A helical minibinder against a MerR family regulator

The starting design was an 88-residue minibinder that laid two helices against a MerR family transcriptional regulator from Actinomycetes, or possibly one domain of it. None of the designs here was made or assayed, and all structures and outcomes are computational predictions.

Target: MTIGQVAAQFGLPAHVLRHWESVGLLSPARAVADRRRYRHEDLVRVATIVALKRAGMSLPDIGAFLDTLHTPARKEVLRRNREEVTAKLAALQAALELIEAGLKCRHEDIATCPTYQARIEELVAST

Starting design: SLEAELQAQFDALDPKMEALDNKKDPFVDQYEAIEAEIERAGDEGDGERMRELQKELRAVTKEIKAVDRELDKYQKELEALFLIEEAN

Predicted structure:
Amino acid sequence: MTIGQVAAQFGLPAHVLRHWESVGLLSPARAVADRRRYRHEDLVRVATIVALKRAGMSLPDIGAFLDTLHTPARKEVLRRNREEVTAKLAALQAALELIEAGLKCRHEDIATCPTYQARIEELVAST
Amino acid sequence: SLEAELQAQFDALDPKMEALDNKKDPFVDQYEAIEAEIERAGDEGDGERMRELQKELRAVTKEIKAVDRELDKYQKELEALFLIEEAN
């Protein structure tokens, strides 16, 4: 597959794939005269990068994971990333609970809402 | 806005680099065909044919390198844009 075909398949701009190649996240096969050819294993790698970005991983962390994928060290990388993702999930859940408290509040001024203030106090205590 | 200006520059680079990839493709096809002919001439021991094919291969290689120089220029522009985006 060409870079344009891969970009279309994953809903990415082609310049994103060129950037990932430039920073070493992708190394698609280079046929005769350095012509880029995406093979099945390259598509799996693109899909993995997309999934990990969606999970909130930075490109450097994605690179570290992919570099350790076939080594015993992969579990340590995965444990660190599980901790990071879990922390982000907890922060998003707390934000959602604050929003829900605000939506359920019948007070004219949300600043005086006991449910909303309780959620704010929980956020302050956890930071 | 800086964000809109960066997006416009990213959007402008994509078709330019795609056009260069498309321009390169027929030269690479020629390169592959000539390599196959060189292999056959070698198997047959045809030194005159071999020399003709190597001359053709050098000419096609020159065209490919010219396209690759333009692609490399745009790749450098692209990475400069990503650095600006990351800094902001």

The binder covered two patches. Against a target helix, its F10, D14, M17, D21, L78, E79 and F82 met the target's H15, R18, H19 and S22. Against a stretch of strand and loop, its K24, D25, V28, D29, Y31, E32 and I64 met the target's V32, A33 and R35. Each candidate was compared with the reference, the best design up to that point.

The first candidate combined two binder mutations, E to L at position 35 and Q to E at position 75, and ranked lower. L35 gave up a marginal contact with the target's V32. E75, on the second helix, formed a salt bridge with the target's R36, but the binder's E79 lost hold of H19 and S22. That loss may have outweighed the new bridge, though neither mutation could be singled out.

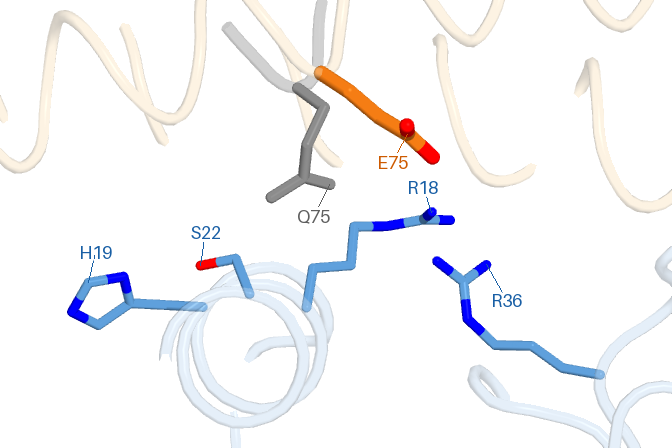
Q to E at position 75 near the target's R18, H19, S22 and R36, with the old side chain gray, the new one orange and target residues blue. These views use one predicted model apiece and draw its polar contacts as dashes; the text goes by what most predictions agree on, which may be fewer bonds.

With F to Y at position 82, predicted binding was essentially unchanged. The phenylalanine had packed against the target's H15 and H19. Tyrosine kept the H19 contact and hydrogen-bonded to H15, while the binder's D14 lost its bond to that side chain, apparently an even trade.

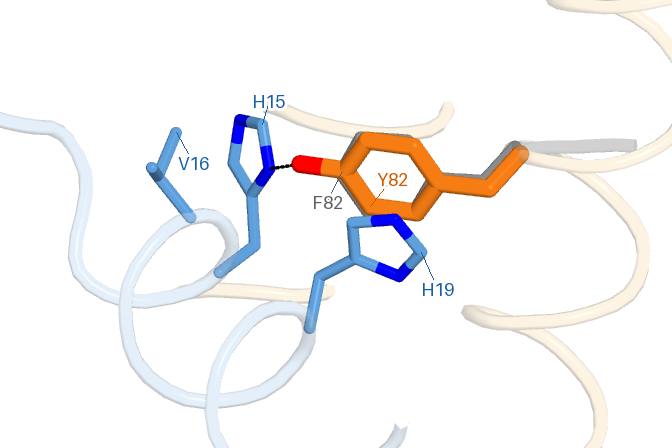
F to Y at position 82, beside the target's H15 and H19.

E to Q at position 85 left the ranking about where it was. Neither side chain, near the end of the second helix, made lasting contact with the target, so the charge probably mattered little.

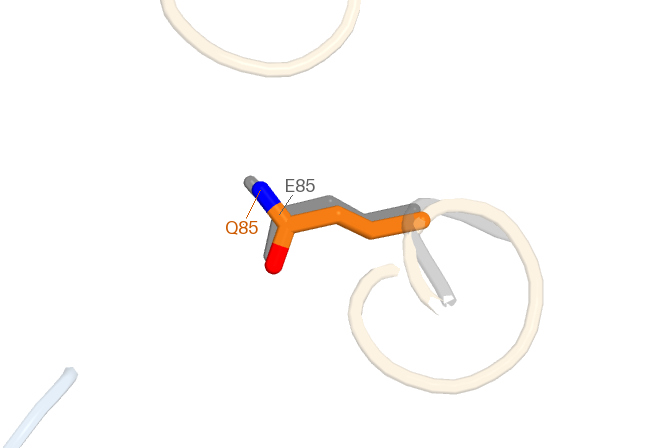
E to Q at position 85, with no target residue near enough to be drawn.

E to I at position 79 gave a much poorer predicted binder. The glutamate had hydrogen-bonded to the target's H19 and rested against S22, and isoleucine did neither. This spot seemed to need a polar group with some reach.

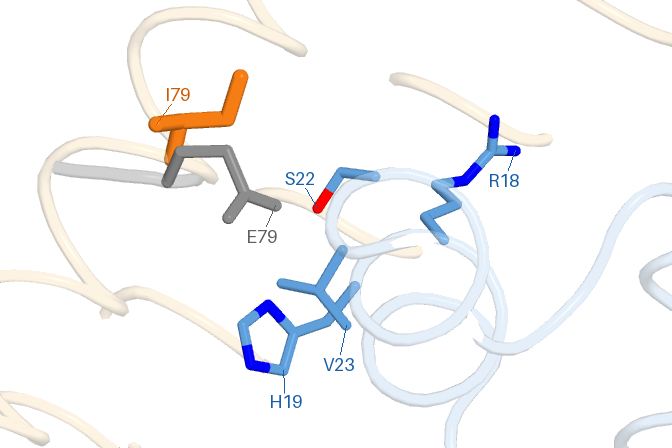
E to I at position 79, facing the target's H19 and S22.

V to G at position 28, in the first helix, ranked higher and became the reference. Valine had packed against the target's A33 and R35, which glycine only grazed. However, the binder's D21 gained a salt bridge with R36, and its K24 bonded to the backbone of D34, despite nearing the positive R30. Removing the side chain may have let the helix settle more favorably.

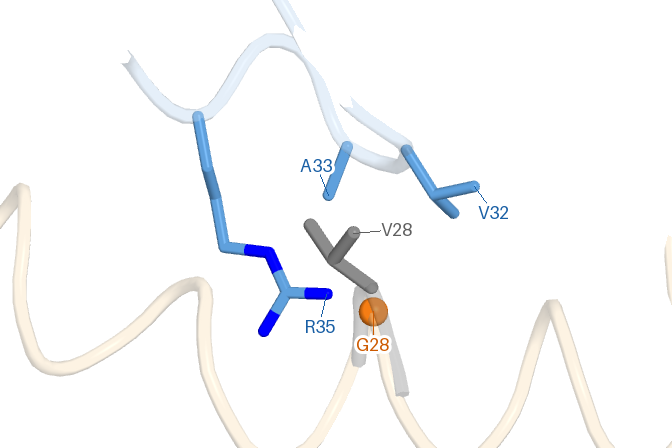
V to G at position 28, near the target's V32, A33 and R35.

On this reference, F to Y at position 82 made no real difference to predicted binding. Tyrosine again gained a hydrogen bond to the target's H15 as the binder's D14 lost one, suggesting that the two competed for the histidine.

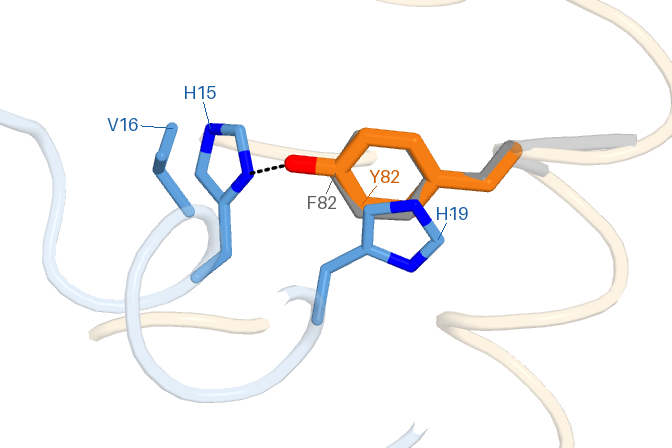
F to Y at position 82, with the target's H15, V16 and H19.

A candidate with F to I at position 10 ranked far lower. The phenylalanine, early in the first helix, had lain against the target's H15. The variant could not be placed reliably on the target, so its contacts were unknown, but a branched side chain may have been a poor substitute for a flat ring.

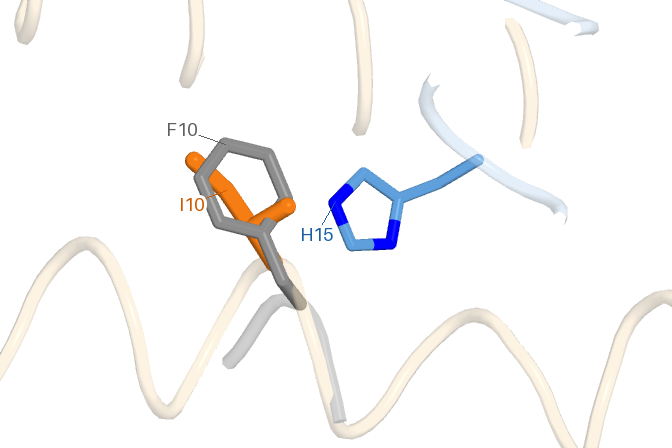
F to I at position 10, next to the target's H15.

D to Q at position 25 sharply reduced predicted binding. The aspartate's salt bridge with the target's R35 became a neutral hydrogen bond, while the backbone bond persisted. Although the binder's E32 picked up a bridge to R35, the result suggested that negative charge mattered at position 25 itself.

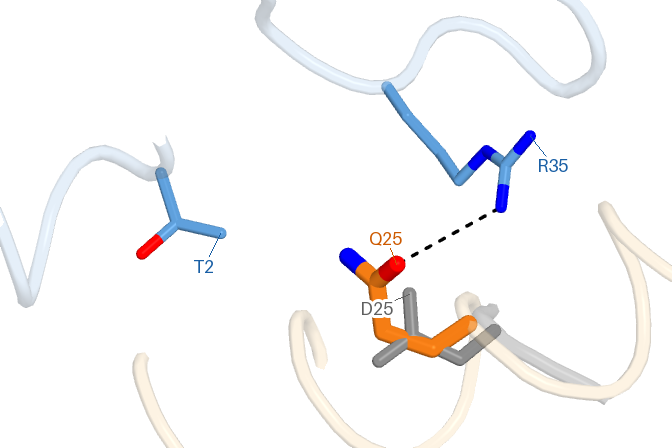
D to Q at position 25, beside the target's R35.

Q to E at position 75, this time alone, ranked much lower. Glutamine had brushed the target's R18, H19 and S22, and glutamate only brushed R18 and R36. The binder's E32 gained a bridge to R35, but its D21 lost R36 and its K24 lost the D34 backbone. In both candidates carrying it, E75 appeared to unsettle contacts elsewhere.

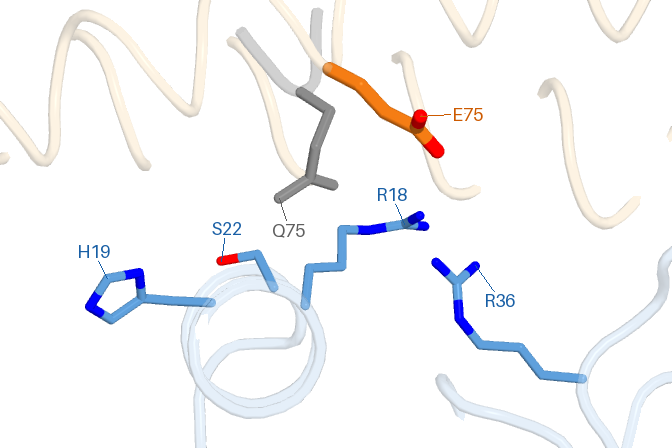
Q to E at position 75, with the target's R18, H19, S22 and R36.

Pairing E to N at position 32 with I to D at position 64 produced a poorer predicted binder. N32 no longer reached the target's V32, D64 scarcely met A33, and the binder's K24 lost its backbone bond to D34. Both new side chains were short and polar, plausibly ill suited to these nonpolar partners, but their effects could not be separated.

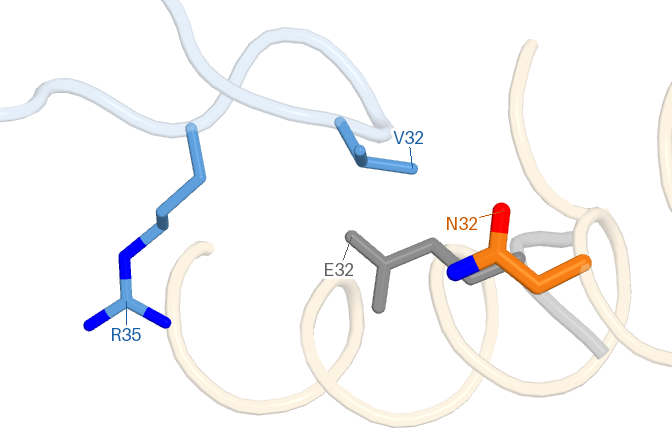
E to N at position 32, near the target's V32 and R35.

With I to L at position 64 and D to M at position 68, both on the second helix, predicted binding improved, and this candidate became the reference. Leucine kept the packing against the target's A33. The binder's D68 had sat close to the like-charged target D34, whereas methionine packed against it. The binder's K24 also gained a salt bridge with D34, although hydrogen bonds involving the backbone were lost at A33 and R35. Relief of repulsion was a likely explanation, but neither mutation was tried alone.

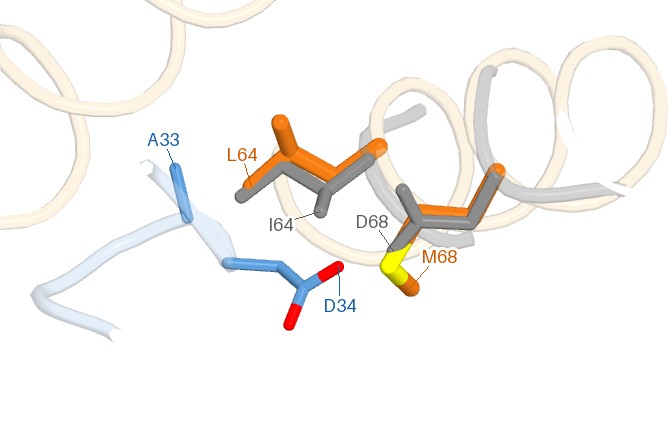
I to L at position 64 and D to M at position 68, by the target's A33 and D34.

K to A at position 73 together with F to Y at position 82 ranked about level with the reference. Position 73 stayed clear of the target with either residue, and Y82 once more displaced the binder's D14 as partner of the H15 side chain.

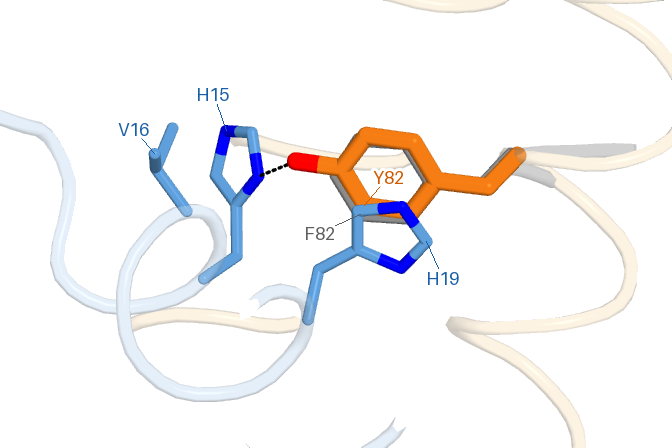
F to Y at position 82, alongside the target's H15 and H19.

E to A at position 79 with F to S at position 82 made a far poorer predicted binder. Alanine lost the contacts with the target's H19 and S22, and serine touched H19 but not H15. A new hydrogen bond from the binder's E86 to H19 evidently did not compensate. Replacing E79 alone had already been costly, so the serine's share was uncertain.

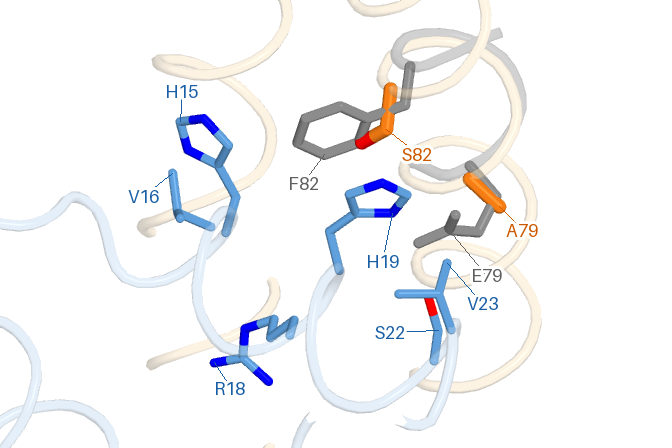
E to A at position 79 and F to S at position 82, opposite the target's H15, H19 and S22.

Predicted binding held steady with D to E at position 25, and the reference was retained. Glutamate kept the salt bridge with the target's R35 and added a backbone hydrogen bond there and a bridge to R37, without evident benefit. Set beside the glutamine result, this suggested that charge mattered more than length.

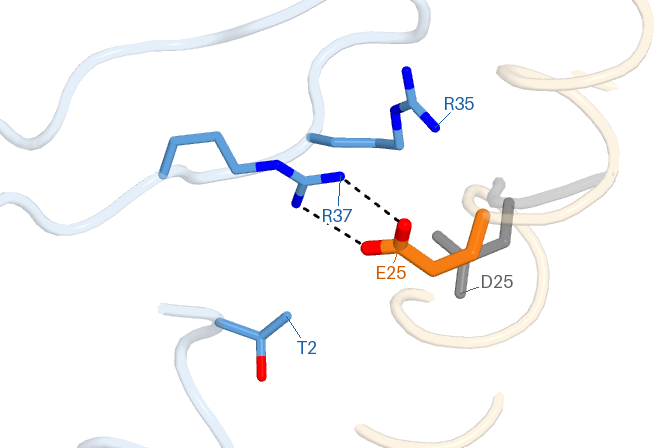
D to E at position 25, with the target's R35 and R37.

D to Y at position 21 ranked far below the reference. The aspartate, midway along the first helix, had bridged the target's R18 and R36. No dependable binding arrangement emerged for the variant, perhaps because a bulky neutral ring could not satisfy the arginines.

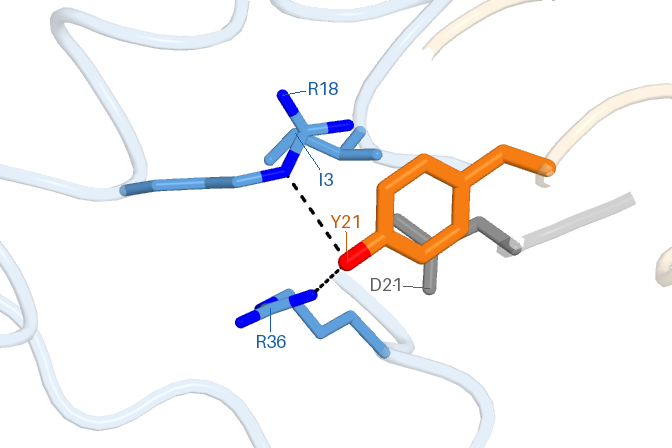
D to Y at position 21, near the target's R18 and R36.

After K to P at position 24, predicted binding was greatly reduced. Lysine had engaged both the backbone and the carboxylate of the target's D34 and leaned on R35. The variant's placement was too uncertain to interpret, but proline lacks the charge and tends to kink helices, and either could have been responsible.

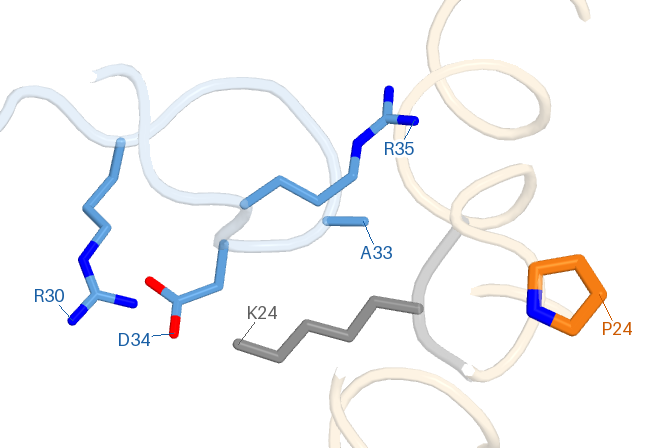
K to P at position 24, laid onto the earlier design's pose, with the target's R30, A33, D34 and R35.

The combination of E to Y at position 79 and F to T at position 82 ranked much lower. Both new residues packed against the target's H19, but the hydrogen bond to it vanished, as did their contacts with S22 and H15. The binder's K24 also approached the positive R36. Packing on H19 seemed no replacement for the original contacts, though the mutations were not separated.

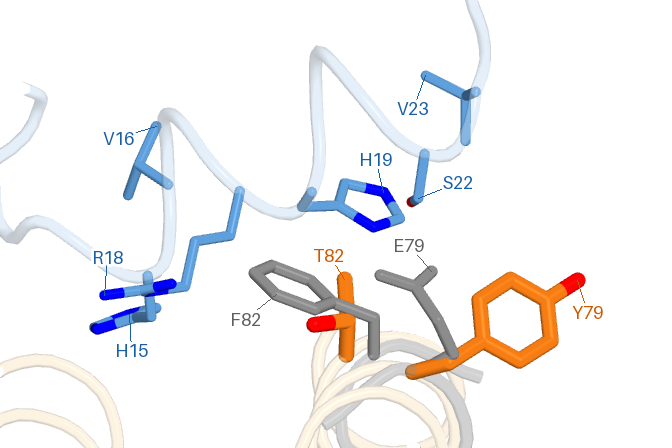
E to Y at position 79 and F to T at position 82, facing the target's H15, H19 and S22.

The best design overall carried V to G at position 28, I to L at position 64 and D to M at position 68. It ranked higher than the start, and its interface was predicted with confidence.

Final design: SLEAELQAQFDALDPKMEALDNKKDPFGDQYEAIEAEIERAGDEGDGERMRELQKELRAVTKELKAVMRELDKYQKELEALFLIEEAN

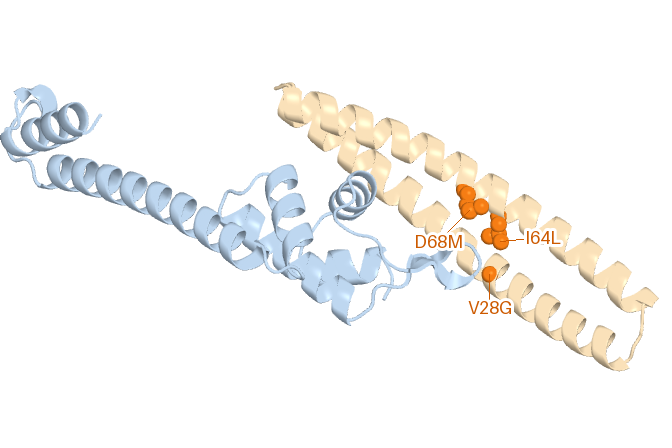
The final complex, with the target pale blue, the binder pale orange and side chains that differ from the start as orange spheres.

Against the target's helix, the predictions favored aromatic rings around H15 and H19, with F at binder position 10 and F or Y at 82, and a glutamate at 79 to hydrogen-bond with H19. For the target's arginines they favored acids in particular places: D21 between R18 and R36, and D or E at 25 for R35. Beside the target's A33 and D34, they favored lysine at 24, glycine over valine at 28, and nonpolar side chains at 64 and 68, the last two judged only as a pair.

The predictions argued against removing the charge at 21 or 25, replacing E79, or introducing isoleucine at 10, proline at 24 or glutamate at 75. An acid next to the target's D34, or short polar residues facing its V32 and A33, also looked unfavorable, on evidence from paired mutations.